# Nanobody design against a ubiquitin-like domain-containing protein from Lymnaeoidea

Target sequence: MSSSTSTYFDDDEGPREISGFVSLELILQHGHHGTASVFRVEFPLFSSIKLLKKDMEPRIKVKPEFQEWFYKGILLKDDDTMLSLKVNVDDKIVVKERT

Starting nanobody, numbered sequentially along the chain: QVQLVESGGGLVQAGGSLRLSCAASGSISSYLYFGWYRQAPGKQRELVAVIFSTGSTSYADSVEGRSTISSDNAKNTVYLQLSSLKPEDTAVYYCNAMNGFSDGNGKFYRYWGQGTQVTVSS

Predicted complex (target, then binder):
């Protein structure tokens, strides 16, 4: 019995397409001042918005209950997924911090 | 750089169970998602389960209710427990790590193990 130690790919130069994820822009809008931060994210297609809000909390420093996510101007529900919303590569999701 | 080593595959009868292990080493970032993928002959590699750095998990419909992804942070090891195995679960299972959030230079990194064969006999 031999074990293999390897990494097929060690950066974004690996397989050209990775099934199950979508790469997109996440735009965090700050309050009423109109400033925004832009991040690139890769989200699993079948994970709920609820779970993604929890994943984003330590990254954007906003608690899930204060994150309002919008896709094409429509407020997303916690049970939505990238798959159910049919989000395409390089689409934008806007996150507004609820005050 | 992250290295991933899978183990735990093998031949099992339908209805049986297996636990796959993925030992991770190297420069492990707090932004890494860990996941299990599988690829059956003649099919595309598909995501089976993911565990976020927060400990939250998500599953593909094909394995939900029959699988559990988990982690042991002290051992830098991610597990996939498969139960009620079916012949259609026969595939090479791959451990994957990737950053799902890019800051700074905008790069995404993906790491794969070599895979472990799971064969489910009827």
């Amino acid at each position: 019995m031999s074990s293999s130690t390897s990494t097929y790919f060690d950066d974004d130069e690996g397989p050209r397409e990775i099934s199950g994820f979508v790469s997109l822009e996440l735009i965090l809008q700050h309050g009423h001042h109109g400033t925004a931060s832009v991040f690139r994210v890769e989200f699993p297609l079948f994970s709920s918005i609820k779970l993604l809000k929890k994943d984003m909390e330590p990254r954007i420093k906003v608690k899930p209950e204060f994150q309002e996510w919008f896709y094409k101007g429509i407020l997303l529900k916690d049970d939505d997924t990238m798959l159910s919303l049919k989000v395409n590569v390089d689409d934008k999701i806007v996150v507004k911090e609820r005050t | 750089q992250v290295q991933l080593v899978e183990s735990g595959g093998g031949l099992v009868q339908a209805g049986g169970s297996l636990r796959l292990s993925c030992a991770a080493s190297g420069s492990i970032s707090s932004y890494l998602y860990f996941g299990w993928y599988r690829q059956a002959p003649g099919k595309q590699r598909e995501l089976v389960a993911v565990i976020f750095s927060t400990g939250s998990t998500s599953y593909a419909d094909s394995v939900e209710g029959r699988s559990t992804i988990s982690s042991d942070n002290a051992k830098n090891t991610v597990y996939l427990q498969l139960s009620s195995l079916k012949p259609e679960d026969t595939a090479v299972y791959y451990c994957n790590a990737m950053n799902g959030f890019s800051d700074g230079n905008g790069k995404f990194y993906r790491y794969w193990g070599q895979g472990t064969q799971v064969t489910v006999s009827s």

All structures and binding effects described here are computed predictions, and none was measured.

## Round 1: Y31E

Y31E, in CDR1, scored level with the starting design, which remained the baseline. Tyr31 had rested against the target's helical Arg59 and hydrogen-bonded to it through the backbone. Glu31 only grazed that arginine, forming no salt bridge despite its complementary charge. The binder's Ser53 gained a hydrogen bond to Arg59, which may have offset the loss.

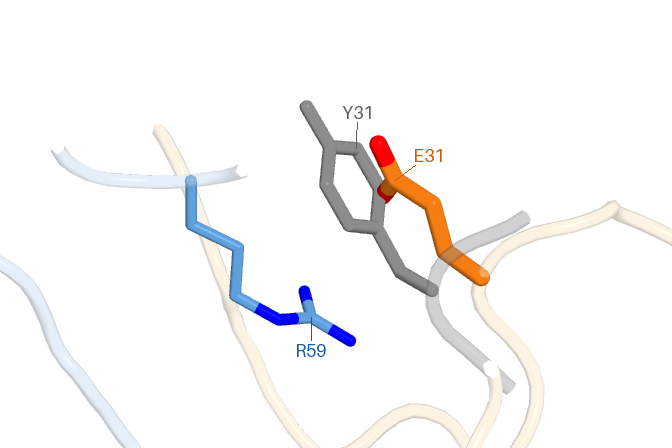
Y31E beside the target's Arg59, with the old side chain gray, the new one orange and target residues blue. Throughout, dashed lines are the polar contacts of just the one model drawn; the text goes by what most predictions agree on, which may be fewer bonds.

## Round 2: N99V, F108I, Y111M

The CDR3 changes N99V, F108I and Y111M were together inferior by the score and were dropped. Positions 99 and 111 had been marginal to the interface, but Phe108 had covered the target's strand at Arg40, Val41 and Glu42, and the smaller isoleucine no longer reached Arg40. The pose shifted, costing Gly100 its backbone hydrogen bond with the target's Glu42, Phe101 its contact with Phe39, and Tyr31 its packing against Arg59. A loosened hold on the strand plausibly explains the result, though no single change can be blamed.

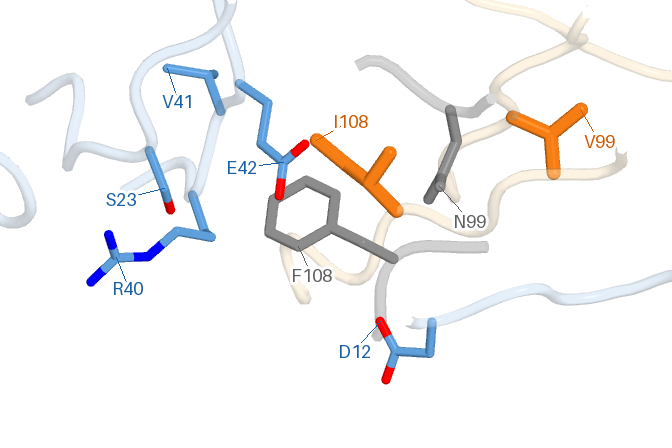
F108I and N99V with the target's Asp12, Ser23, Arg40, Val41 and Glu42.

## Round 3: S58F

S58F, in CDR2, proved inferior to the baseline and was not kept. Ser58 had sat against the target's loop residues Phe46 and Ser47, hydrogen-bonding to the latter. Phenylalanine, with no polar group to offer, retained only Phe46. The binder's Leu47 also left the target's Gly20 and Phe21, and Val50 left Pro44. New contacts from Tyr31 and Ser56 to the target's helix apparently did not compensate.

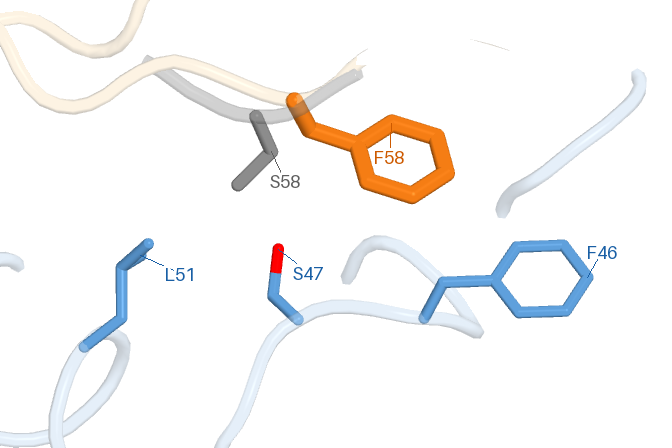
S58F near the target's Phe46, Ser47 and Leu51.

## Round 4: Y59F

With Y59F, in CDR2, the score was essentially unchanged, and the baseline stood. Both rings only brushed the target's Phe46. The pose moved, but the tyrosine hydroxyl seemed to contribute little at this peripheral position.

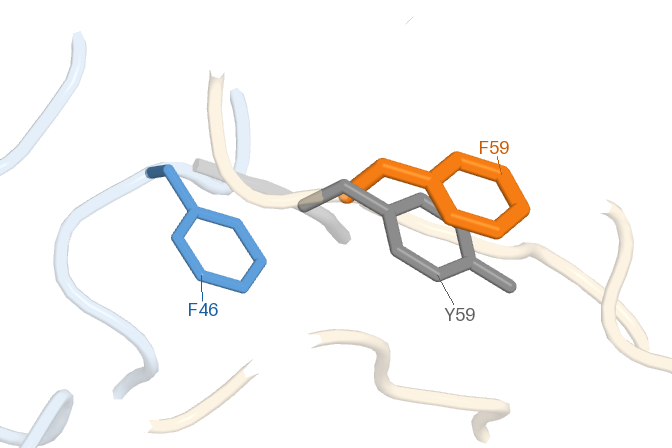
Y59F next to the target's Phe46.

## Round 5: S56L

S56L, also in CDR2, was superior by the score and became the baseline. Serine had hardly reached the target's helix, whereas leucine lay against Leu51, Lys54 and Asp55. A nonpolar side chain suits this surface, since even the charged residues expose aliphatic carbons.

Neighbouring binder residues adjusted too: Thr54 gained a hydrogen bond to Asp55, Phe52 met Leu51, and Val50 met Phe21. Meanwhile Tyr33 lost its packing with the target's Phe21, Ser58 with Ser47, and Trp112 with Ile18. The gain may reflect a reseating of CDR2 as much as the leucine itself.

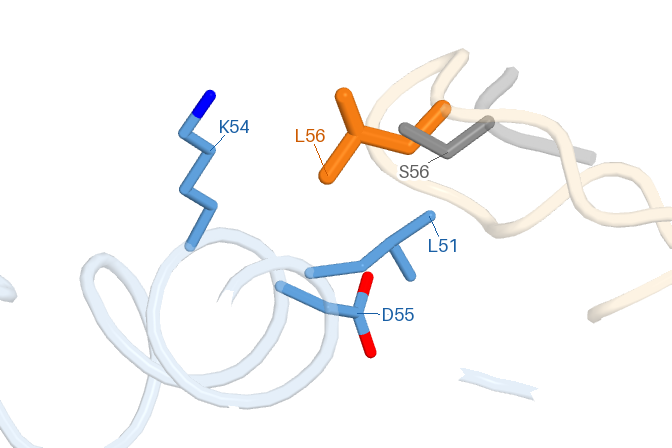
S56L with the target's Leu51, Lys54 and Asp55.

## Round 6: S58L, Y59V, F108W

Combining S58L, Y59V and F108W gave a far inferior design, which was discarded. Leu58 touched the target's Pro44 and Ser47 but gave up serine's hydrogen bond and its contact with Phe46. Val59 had no lasting contact, while Trp108 covered the same strand residues as phenylalanine had. In the shifted pose, the binder's Leu47 and Ala60 also left Phe46, and Phe52 left Leu52. The damage clustered around the target's Phe46 loop, which points toward the CDR2 changes without isolating them.

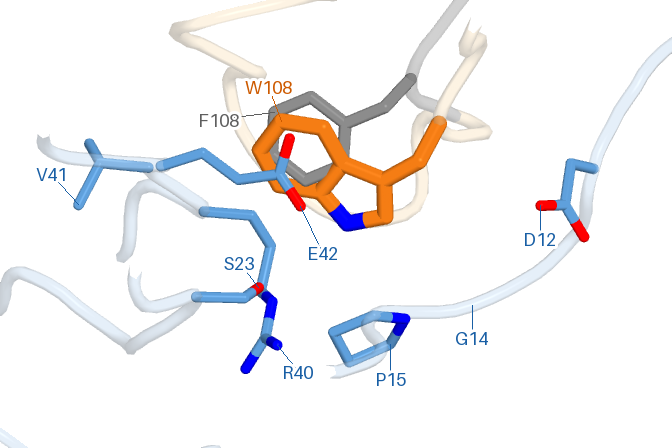
F108W among target residues including Ser23, Arg40, Val41 and Glu42.

## Round 7: R110D

R110D, in CDR3, was neither superior nor inferior by the score, so arginine stayed. Arg110 had formed a salt bridge with the target's Glu42, and aspartate made no persistent contact at all. Exposed ion pairs often contribute little because water competes for both partners, which may be why this charge reversal was tolerated.

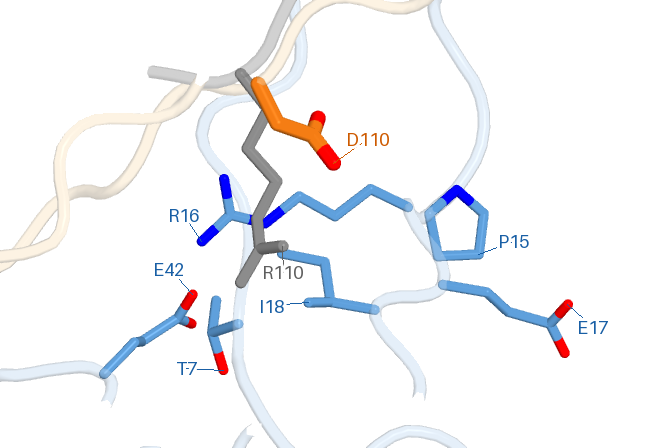
R110D with target residues including Arg16, Glu17, Ile18 and Glu42.

## Round 8: F52Y, F108H, Y109T

F52Y, F108H and Y109T together scored as far inferior and were not carried forward. Tyr52 kept phenylalanine's contacts with the target's Pro44, Leu51, Leu52 and Asp55, adding a hydrogen bond to Ser47. His108 stayed on the strand and bonded to the backbone of Arg40, while Thr109 just skimmed Tyr8. Elsewhere, the binder's Tyr33 regained Phe21 and Leu56 lost Asp55.

These contacts do not explain so large a drop. Burying polar groups where phenyl rings had been may have cost more than the new bonds returned.

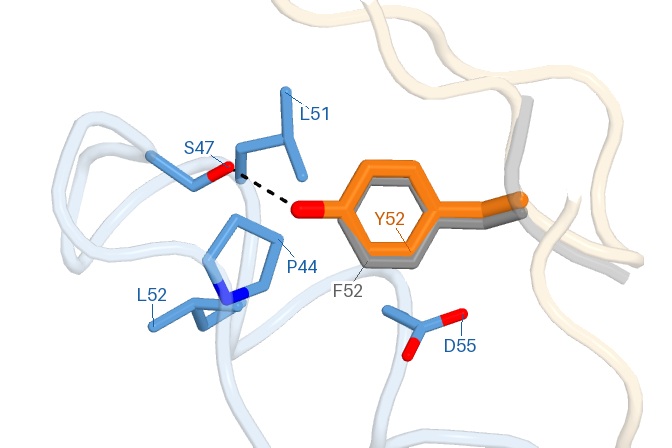
F52Y with the target's Pro44, Ser47, Leu51, Leu52 and Asp55.

## Round 9: L56G

L56G came out about even with the baseline, and leucine was retained. Glycine gave up the packing along the target's helix, keeping only a faint touch on Leu51, and the binder's Thr54 let go of Asp55. In exchange, Tyr31 made a backbone hydrogen bond to the target's Arg59, Tyr33 met Phe21, and Phe52 met Ser47. Leucine's advantage over serine therefore seems not to be simply a matter of bulk, since the interface could compensate for having no side chain here.

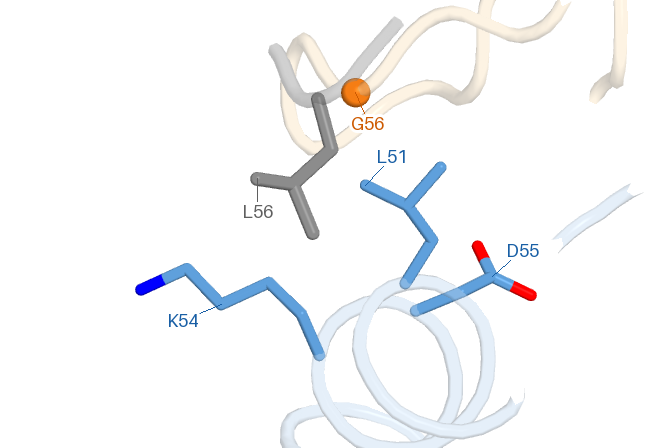
L56G beside the target's Leu51, Lys54 and Asp55.

## Round 10: F52K

The single CDR2 change F52K was far inferior by the score and was rejected. Phe52 had occupied the nonpolar patch formed by the target's Pro44, Leu51 and Leu52, alongside Asp55. Lysine formed a salt bridge with Asp55 but abandoned the rest. The pose shifted, with Thr54 and Leu56 losing packing on the helix while Tyr33 picked up Phe21 and Pro44. An ion pair was apparently a poor substitute for a ring covering that patch.

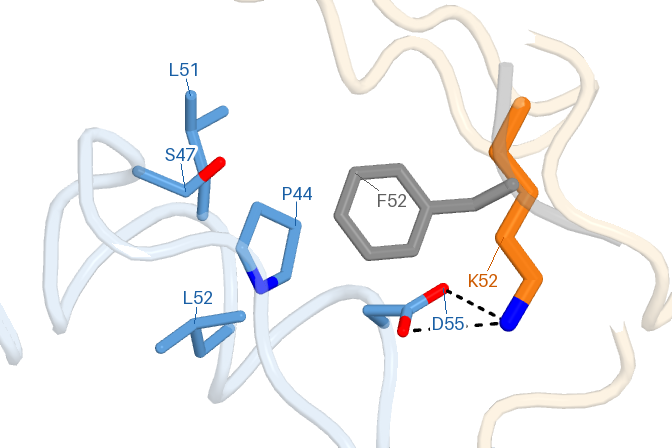
F52K near the target's Pro44, Ser47, Leu51, Leu52 and Asp55.

## Round 11: S58G

S58G left the design far inferior to the baseline, so serine stayed. Glycine could not hydrogen-bond to the target's Ser47 as serine had, and only grazed Phe46 and Leu51. The losses spread: the binder's Val50 left Phe21, Thr54 lost its hydrogen bond to Asp55, and Leu56 lost contact with that same aspartate. The small polar side chain probably helped hold CDR2 in register, and glycine's flexibility may have added to the cost.

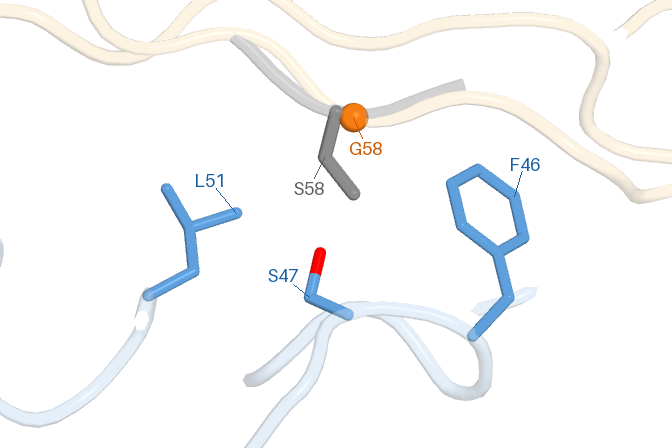
S58G with the target's Phe46, Ser47 and Leu51.

## Round 12: Y31S

By the score, Y31S was superior, and it became the new baseline. Tyr31 by then made only glancing contact with the target's Arg59, and serine did the same. The contacts offer no explanation for the gain, although they suggest that the aromatic ring had been doing little.

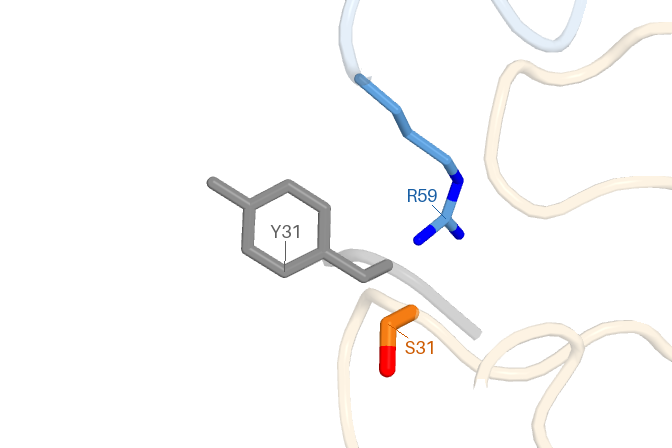
Y31S next to the target's Arg59.

## Round 13: T54E

T54E, in CDR2, scored as inferior and was set aside. Thr54 had hydrogen-bonded to the target's Asp55 while resting against it and Pro58. Glutamate preserved the packing but replaced the hydroxyl with a negative charge close to the aspartate. Trading a hydrogen bond for repulsion is the likely cause.

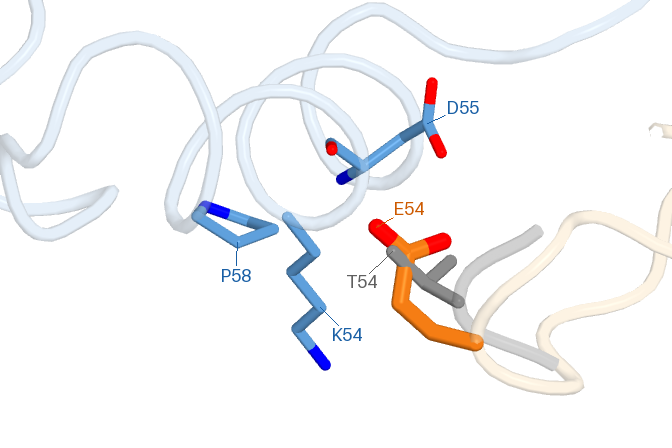
T54E with the target's Lys54, Asp55 and Pro58.

## Round 14: S58G, F101Y, F108I

The set S58G, F101Y and F108I was far inferior by the score and was dropped. Gly58 again lacked the bond to the target's Ser47. In CDR3, Phe101 had bridged the target's strand (Phe39, Val41) and helix (Met56, Arg59); tyrosine lost Met56, and Ile108 lost Val41. Because S58G alone had already produced a large drop, the cost of the CDR3 changes remained uncertain.

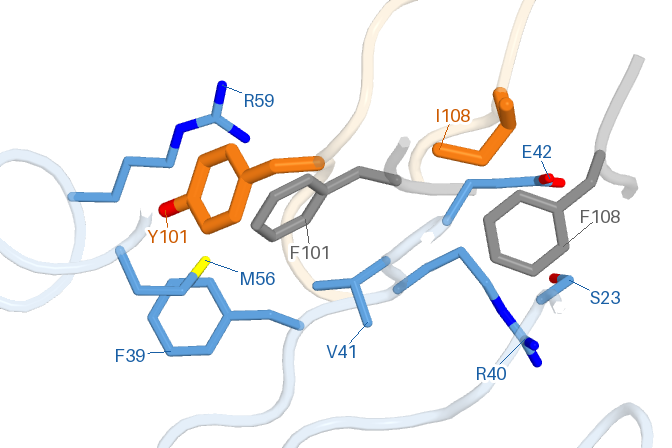
F101Y and F108I with target residues including Phe39, Arg40, Val41, Glu42, Met56 and Arg59.

## Round 15: S58A, F101Y, F108I

S58A, combined with F101Y and F108I, was far inferior, leaving the baseline in place. Alanine kept the contact with the target's Phe46 but could not bond to Ser47. Tyr101 lost both Phe39 and Met56, and Ile108 again missed Val41. A methyl group at position 58 did not rescue the combination, though the missing hydrogen bond and the thinner CDR3 packing could each have been responsible.

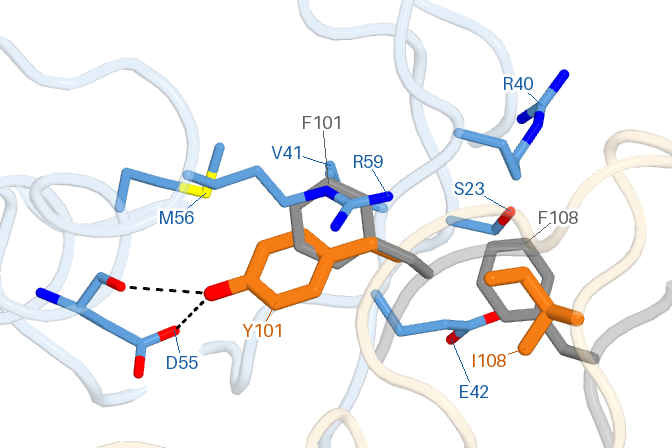
F101Y and F108I with target residues including Arg40, Val41, Glu42, Met56 and Arg59.

## Round 16: Y33I, S58D, K107R

Y33I, S58D and K107R together were superior by the score and were all kept. In CDR1, Ile33 surrendered tyrosine's packing and hydrogen bond with the target's Asp55, and only brushed Phe21. Asp58 preserved the bond to Ser47 and lay against Phe46, Ser47 and Leu51. Position 107, in CDR3, had no stable contact before or after. The pose shifted, and the binder's Val50 left Phe21 and Pro44.

Aspartate fits the loop's apparent preference for a short polar side chain, but the gain belongs to the changes as a group.

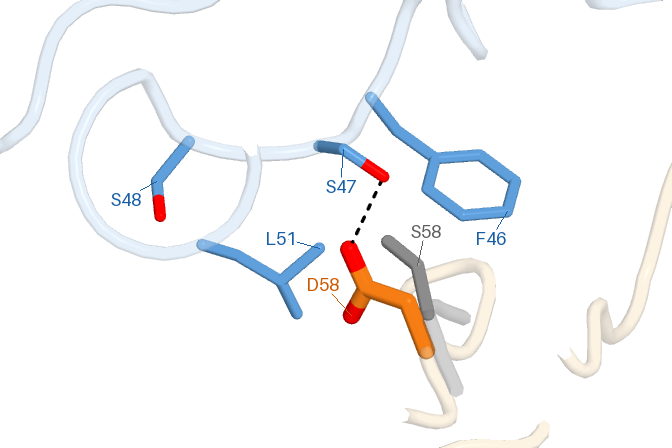
S58D with the target's Phe46, Ser47, Ser48 and Leu51.

## The final design

The best design came from round 16 and carried Y31S, Y33I, S56L, S58D and K107R. It was far superior to the start by the score, and its interface was predicted with confidence.

Final sequence: QVQLVESGGGLVQAGGSLRLSCAASGSISSSLIFGWYRQAPGKQRELVAVIFSTGLTDYADSVEGRSTISSDNAKNTVYLQLSSLKPEDTAVYYCNAMNGFSDGNGRFYRYWGQGTQVTVSS

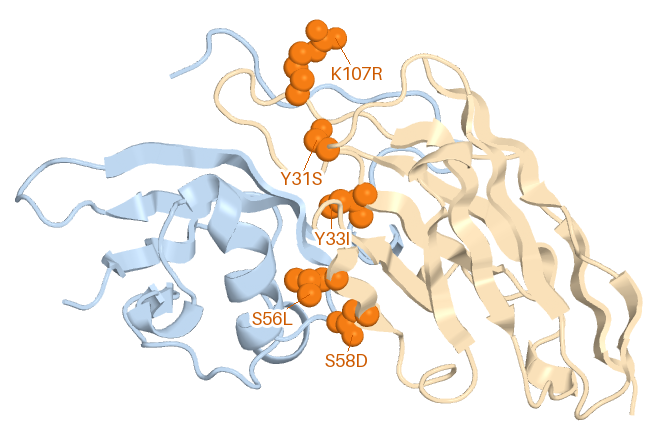
The final complex, with the target pale blue, the binder pale orange and side chains that differ from the start as orange spheres.

## What this target wants from a binder

The predictions favor a CDR2 fitted closely to the target's helix and the preceding loop. Binder position 52 prefers phenylalanine over Pro44, Leu51 and Leu52. Position 54 suits a neutral hydrogen-bonding partner for Asp55, such as threonine. Position 58 appears to need a short polar side chain, serine or aspartate, bonded to Ser47; every variant lacking that bond was inferior. Leucine at 56 improved on serine, although glycine did about as well.

In CDR3, the models favor keeping the backbone pairing of Gly100 with the target's Glu42 and Ser102 with Arg40, supported by Met98 and phenylalanines at 101 and 108. Those rings were only replaced in combinations, so the case for them is less direct. From the framework, Leu47 and Ala60 cover the target's Phe46, and Tyr37 bonds to the backbone of Ser19. Binder positions 31, 59 and 110 look more permissive, with serine favored at 31.

The predictions argue against lysine at 52, a negative charge at 54, and glycine or bulky nonpolar residues at 58. They also caution against giving up nonpolar packing for the sake of an extra hydrogen bond or salt bridge.